Researcher: An isoleucine sits just after the first residue of our target, a bacterial leucine-rich repeat domain-containing protein, and a 69-residue minibinder is modelled against it.

The target sequence is: MIKLRNNRISKILGLSKLKDLATLTLSDNEISKIEGLGALTNLKSLVLDGNKITKIEGLGNLSNLNKLQLNNNNITEIKGLENSTELKILTLGGNPINPNLIEKLGGLDDKGYAYDPQKFVNYCR

The starting binder is: NFSQDFDFSKVSKKSKGLMYIAAAGMLVAAGEREGARELLKEAPKEIREAAKKDPELKKYLEKIERAAQ

Here is the predicted structure of the unmutated complex.
Amino acid sequence: MIKLRNNRISKILGLSKLKDLATLTLSDNEISKIEGLGALTNLKSLVLDGNKITKIEGLGNLSNLNKLQLNNNNITEIKGLENSTELKILTLGGNPINPNLIEKLGGLDDKGYAYDPQKFVNYCR
Amino acid sequence: NFSQDFDFSKVSKKSKGLMYIAAAGMLVAAGEREGARELLKEAPKEIREAAKKDPELKKYLEKIERAAQ
């Protein structure tokens, strides 16, 4: 378990040998691109709240991902979730996403949690 | 603020050093030199053991250590 919250990290790197990693927390950093995670096929929890992320991407190999937190980023589109079929917790609050699309997909609660994460996943297919 | 909530009872015996090297590397790349130095001090034996068997990782660790000075 690695937790590197509240630093100035701008790049996700050096993780390719950590194949057993189940939880990665990088909240409140300066990450703009989701990358470098492809080897983490056992990852269940990815927390990236409070970064500079513009696109949901780089998750294709994370088939065990259960929790994805992306509150307070710069995400504009719902895409890149098509392989996240085990996802049970998704946050997307505080992102510049079309509010009508958010409502169509079941909405977010007042803390940014999707009421139905799989609607967002299925929209990406 | 780092969380130090590592549960190493469930981590593979060699993974601890790898986790610290990766974390220190990301901190160095971010200019967080003091944070990287503190991580490198927390598990020095595990870090050296992980790098000992992997020449590429050993070179990376040496780069991190220099940059964290």
């Amino acid at each position: 378990m690695i937790k590197l919250r509240n630093n100035r990290i701008s790049k996700i790197l050096g993780l390719s040998k950590l194949k057993d990693l189940a939880t990665l927390t990088l909240s409140d950093n300066e990450i703009s691109k989701i990358e470098g995670l492809g080897a983490l096929t056992n990852l269940k929890s990815l927390v990236l709240d409070g970064n500079k992320i513009t696109k949901i991407e780089g998750l294709g190999n994370l088939s065990n991902l259960n929790k994805l937190q992306l509150n307070n980023n710069n995400i504009t589109e719902i895409k890149g979730l098509e392989n996240s079929t085990e996802l049970k917790i998704l946050t997307l609050g505080g992102n510049p996403i079309n509010p009508n699309l958010i409502e169509k997909l079941g909405g977010l609660d007042d803390k940014g949690y999707a009421y139905d994460p799989q609607k967002f996943v299925n929209y990406c297919r | 603020n780092f969380s130090q909530d590592f549960d190493f009872s469930k981590v593979s015996k060699k993974s601890k050093g790898l986790m610290y090297i990766a974390a220190a590397g990301m901190l160095v790349a971010a200019g967080e030199r003091e944070g990287a130095r503190e991580l490198l001090k927390e598990a020095p034996k595990e870090i050296r053991e992980a790098a000992k068997k992997d020449p590429e990782l050993k070179k990376y660790l040496e780069k991190i250590e220099r940059a964290a000075q």

How do they meet?

Modeller: All structures and outcomes here are computed, with no experimental confirmation. That isoleucine, target Ile2, touches binder Phe6 and Ala23. The binder's first helix covers a largely hydrophobic loop surface that includes target Leu4, Ile9, Leu13 and Leu18, while binder Asp54 forms a salt bridge with target Lys17.

Researcher: What does Gly35Lys do in the binder's second helix?

Modeller: It outperforms the start in silico and becomes the parent, the design that further mutations build on. Glycine has no steady target contact, whereas lysine reaches far enough to hydrogen-bond with target Asn7, which probably explains the gain.

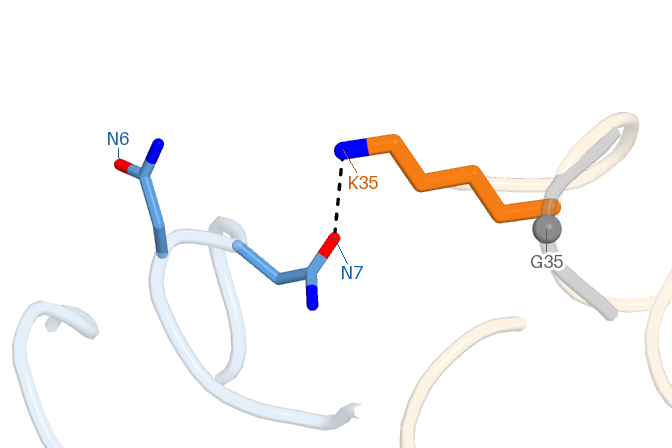
Gly35Lys beside target Asn6 and Asn7, with the old side chain gray, the new one orange and target residues blue. These views use one predicted model apiece and draw its polar contacts as dashes; the text goes by what most predictions agree on, which may be fewer bonds.

Researcher: And Gln4Val/Met19Lys?

Modeller: That variant underperforms the parent by a wide margin and cannot be placed reliably. In the parent, Gln4 makes a backbone hydrogen bond to target Thr25, and Met19 rests against target Leu18 and Leu21. A charge among those leucines may be costly, but either mutation could be responsible.

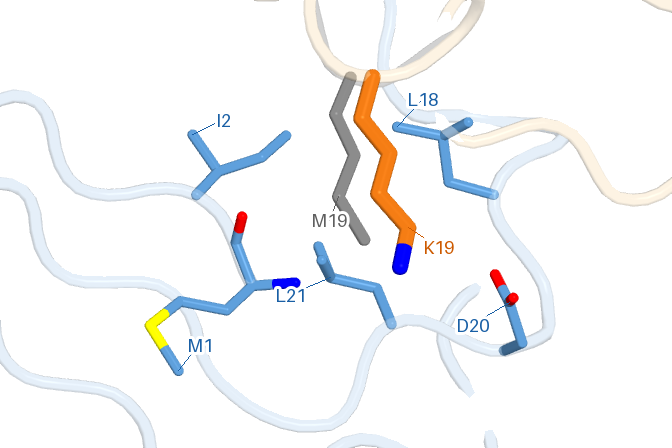
Met19Lys with target Met1, Ile2, Leu18, Asp20 and Leu21.

Researcher: What about Ala29Ser/Lys35Pro?

Modeller: It underperforms. Binder position 29 grazes target Leu13 either way, while proline gives up the hydrogen bond to target Asn7 and may strain the second helix. That points toward the proline without isolating it.

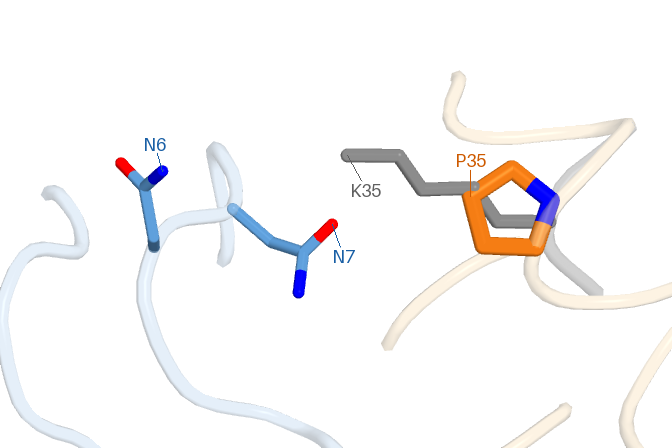
Lys35Pro beside target Asn6 and Asn7.

Researcher: How does Met19Ser fare?

Modeller: It comes out level, so the parent stays. Serine touches target Ile2 instead of Leu18 and Leu21. Binder Tyr20, Ala23 and Leu39 lose that isoleucine, while binder Met26 gains target Leu4. Methionine appears dispensable at position 19.

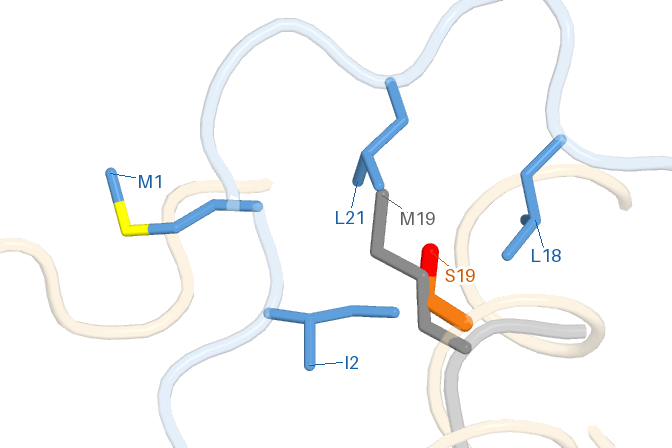
Met19Ser with target Met1, Ile2, Leu18 and Leu21.

Researcher: And Ala29Glu, late in the first helix?

Modeller: The prediction is essentially unchanged, and the mutation is not kept. Glutamate lies more fully against target Leu13 than alanine does, without evident benefit.

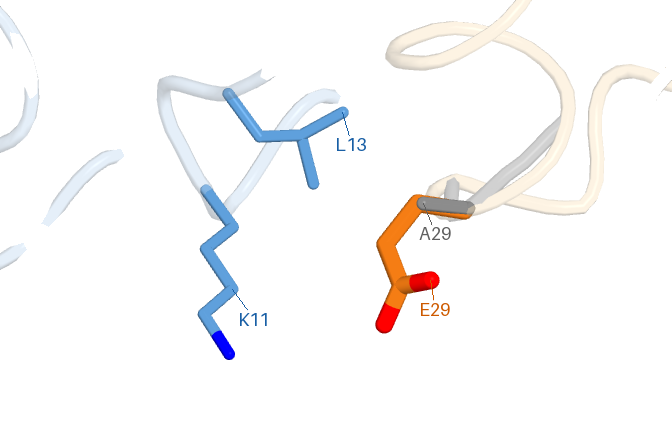
Ala29Glu near target Lys11 and Leu13.

Researcher: What happens with Leu27Phe in the same helix?

Modeller: It far outperforms the parent in silico and is carried forward with Lys35. Phenylalanine meets the same target residues as leucine: Leu4, Asn7 and Ile9. The larger, flat ring may fill that patch better. The gain comes even though binder Ala23 loses target Leu4, binder Ala30 eases off target Ile9, and binder Glu32 loses its salt bridge with target Arg8.

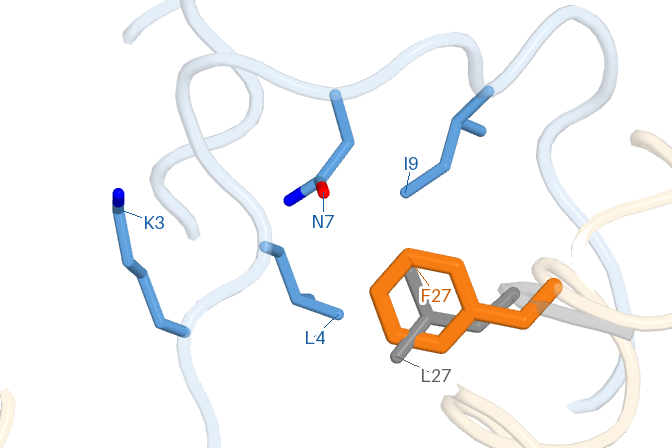
Leu27Phe with target Lys3, Leu4, Asn7 and Ile9.

Researcher: And Tyr20Glu?

Modeller: This underperforms the new parent. Glutamate still touches target Ile2, but the hydrogen bonds from binder Tyr20 and Glu42 to the backbone of target Met1 disappear. The shorter, charged side chain seems less able to hold the target's N-terminus.

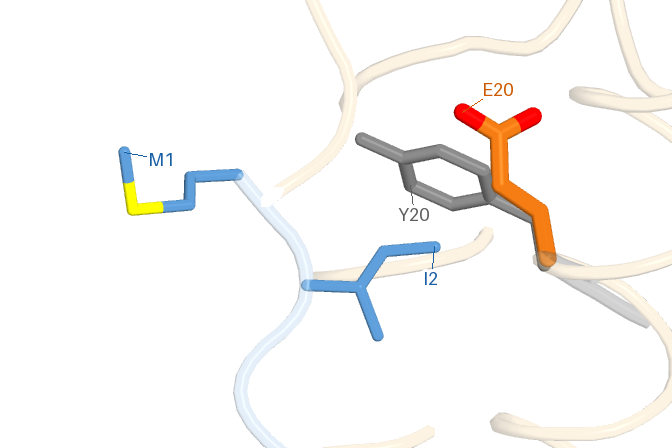
Tyr20Glu beside target Met1 and Ile2.

Researcher: What does Phe6Ile/Phe27Tyr give?

Modeller: It underperforms badly, leaving no dependable arrangement to inspect. The parent's Phe6, on its strand, contacts target Leu21, and its Phe27 covers target Leu4, Asn7 and Ile9. Removing the first ring or burying a hydroxyl on the second could each hurt.

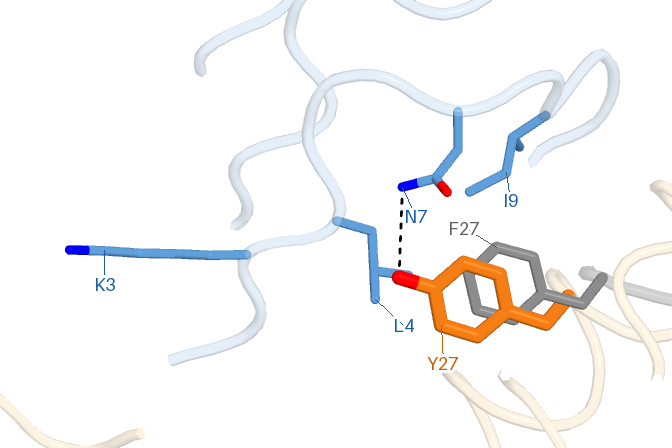
Phe27Tyr with target Lys3, Leu4, Asn7 and Ile9.

Researcher: How about Ser15Trp, early in the first helix?

Modeller: The variant underperforms. Serine only skims target Leu18, whereas tryptophan presses against target Leu18 and Leu21 and the binder shifts. The added bulk may displace an otherwise better fit.

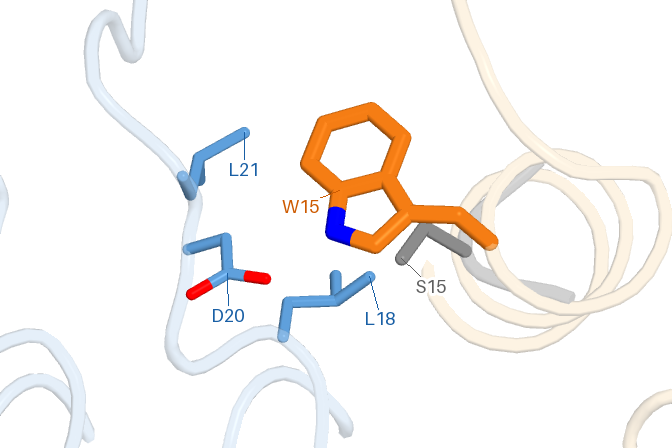
Ser15Trp with target Leu18, Asp20 and Leu21.

Researcher: And Ser3His/Glu42Met?

Modeller: It underperforms heavily in silico. Binder position 3 has no steady contact before or after, and methionine cannot keep Glu42's hydrogen bond to the backbone of target Met1. The binder moves, and its Ser15, Glu32 and Tyr60 pick up target Asp20, Arg8 and Leu13, respectively. The lost bond may matter more than these gains, though the mutations are not separated.

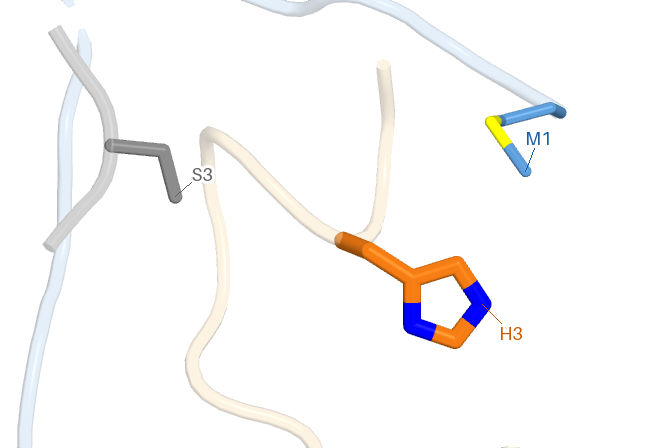
Ser3His near target Met1, with the old binder laid onto the new pose.

Researcher: What about Ala29Lys?

Modeller: It underperforms. Lysine extends alanine's faint touch on target Leu13 into contact with target Lys11 and Leu13, and binder Gln4 gains a backbone hydrogen bond to target Thr25. Repulsion between the lysines is plausible, since glutamate here was harmless in the earlier parent.

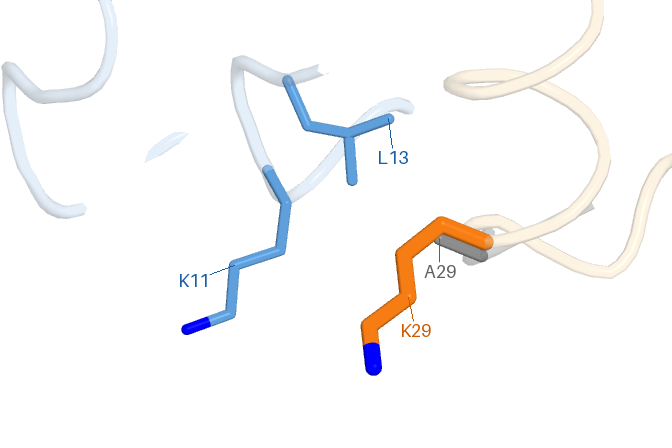
Ala29Lys near target Lys11 and Leu13.

Researcher: And the binder's Leu18Lys?

Modeller: It roughly matches the parent and is not adopted. Lysine keeps leucine's contacts with target Lys17 and Leu18, presumably through its hydrocarbon stem, and hydrogen-bonds to the backbone of target Lys17. The binder shifts, bringing its Asp7 onto target Lys3 and Leu4, for no net gain.

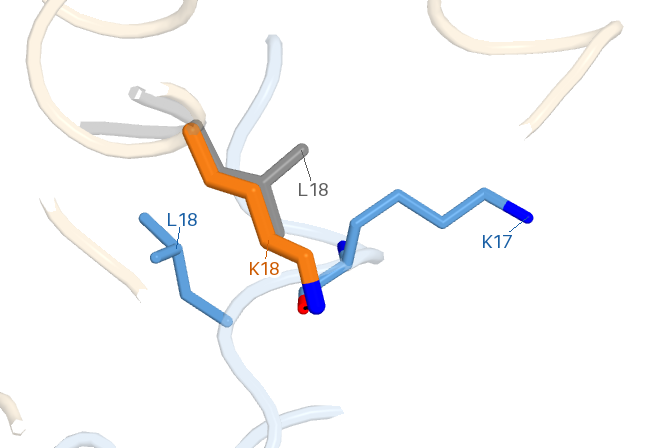
Leu18Lys beside target Lys17 and Leu18.

Researcher: What does Phe2Met do?

Modeller: It makes no appreciable difference, so the parent stands. Phenylalanine in this loop has no stable partner, and methionine merely brushes target Arg5. Binder Asp5 gains target Lys3, apparently to little effect.

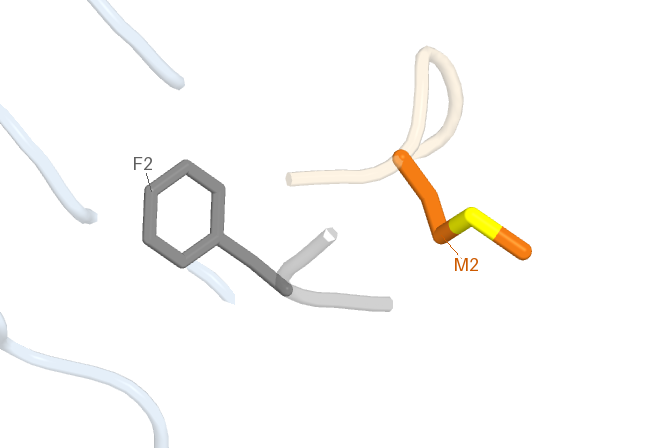
Phe2Met, with the old binder laid onto the new pose and no target residue close enough to draw.

Researcher: And Gln4Lys/Leu18Ala?

Modeller: The pair underperforms. Binder position 4 has no steady contact either way, while alanine scarcely reaches target Lys17 and Leu18. Binder Ser12 and Ser15 gain hydrogen bonds to target Asp20, but binder Glu42 loses its bond to target Met1. Lost packing at binder position 18 would fit the tolerance for lysine, though it is not isolated.

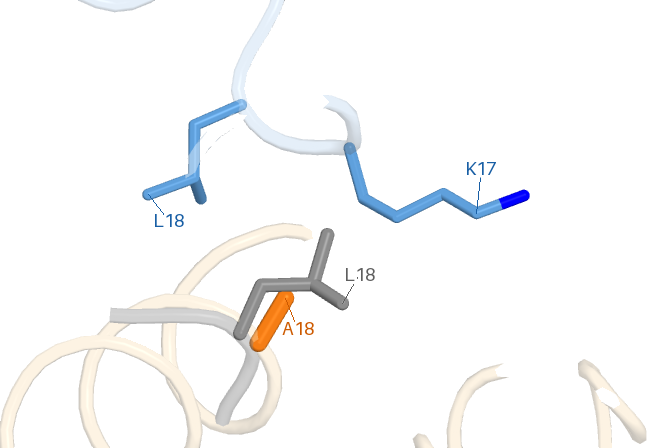
Leu18Ala beside target Lys17 and Leu18.

Researcher: How does Met19Val/Met26Phe compare?

Modeller: It underperforms severely, with no trustworthy placement. The parent's Met19 touches target Leu18, and its Met26 nestles among target Ile9, Ile12 and Leu13. A rigid ring may not fit where flexible methionine does, and valine suits helices poorly, so either could contribute.

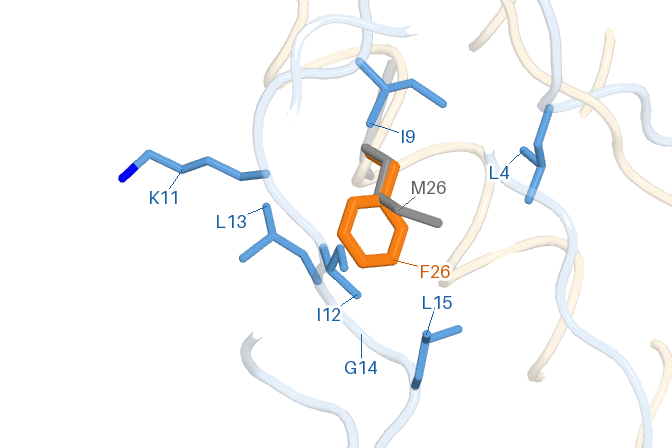
Met26Phe laid onto the earlier design's pose, with target Leu4, Ile9, Lys11, Ile12, Leu13, Gly14 and Leu15.

Researcher: And Ser3Tyr/Phe27Asp?

Modeller: This also greatly underperforms, and its docking is uncertain. Binder Ser3 has no steady contact to lose, whereas aspartate replaces the ring facing target Leu4, Asn7 and Ile9. A charge on that mostly greasy patch is the likelier cause, though unproven.

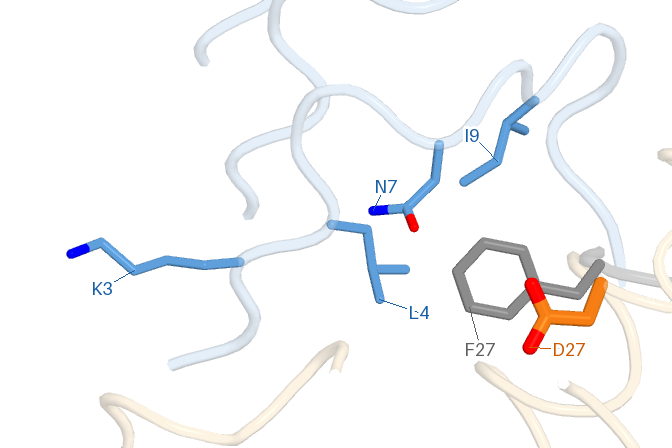
Phe27Asp with target Lys3, Leu4, Asn7 and Ile9.

Researcher: What about Ala30Val?

Modeller: Valine underperforms alanine in silico. It turns a light touch on target Arg8 and Ile9 into fuller contact, so the contacts alone do not explain the decline.

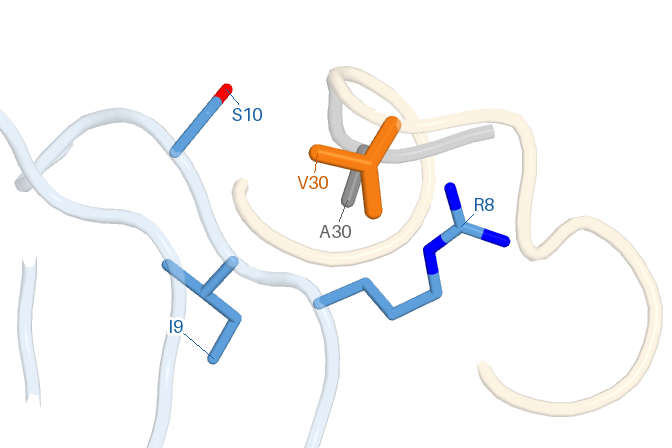
Ala30Val with target Arg8, Ile9 and Ser10.

Researcher: And Asp7Ala/Ala29Glu?

Modeller: Together they outperform the parent in silico, and both are kept. Binder Asp7 has no steady contact, but Ala7 lies against target Thr23 and forms backbone-to-backbone hydrogen bonds with target Ala22 and Thr23, as paired strands do. Binder Glu29 reaches target Lys11 and Leu13, where its charge may complement the lysine. Ala29Glu alone was neutral, which hints that strand pairing drives the gain, but that was in a different parent.

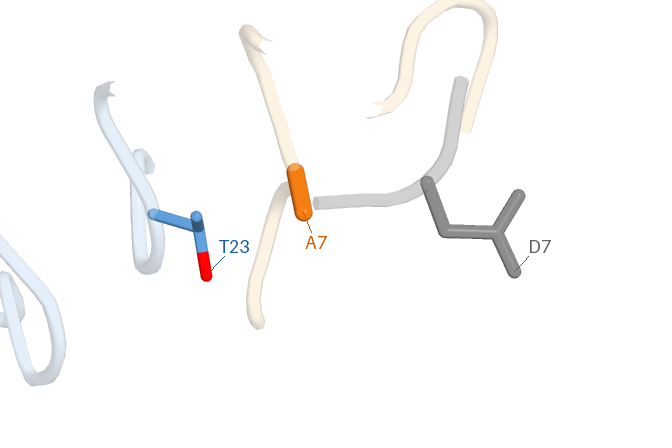
Asp7Ala beside target Thr23.

Researcher: Which design is best overall?

Modeller: The one carrying Asp7Ala/Leu27Phe/Ala29Glu/Gly35Lys, which far outperforms the start in silico and has a confidently predicted interface.

Its sequence is: NFSQDFAFSKVSKKSKGLMYIAAAGMFVEAGEREKARELLKEAPKEIREAAKKDPELKKYLEKIERAAQ

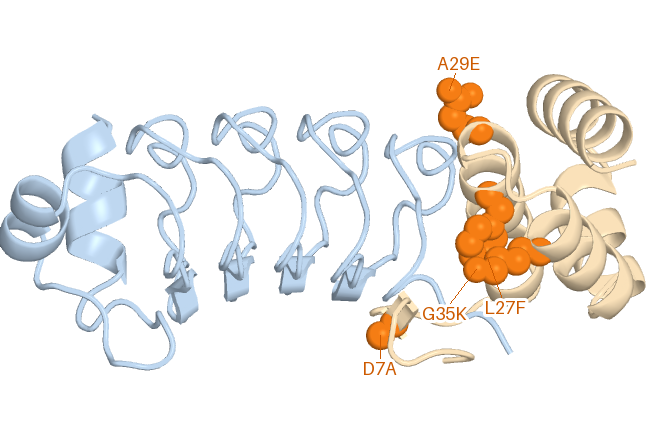
The whole final complex, with the target pale blue, the binder pale orange and side chains that differ from the start as orange spheres.

Researcher: So what does this target want from a binder?

Modeller: The predictions favor a hydrophobic helix face beside a paired strand. On the helix, binder Phe27 and Met26 cover target Leu4 and Ile9, Tyr20 rests on target Ile2, and a long side chain at position 18 meets target Lys17 and Leu18. On the strand, binder Phe6 and Phe8 contact target Leu18 and Leu21, while small Ala7 pairs with the target backbone. Around this core, they favor binder Lys35 bonding to target Asn7, binder Glu42 bonding to target Met1, and acidic binder residues 54 and 56 beside target Lys17.

They disfavor glutamate at binder position 20, lysine at 29, tryptophan at 15 and valine at 30. Paired mutations also caution, less directly, against polar groups at 27, a ring at 26, lysine at 19 and proline at 35. Extra contact alone does not ensure better predicted binding.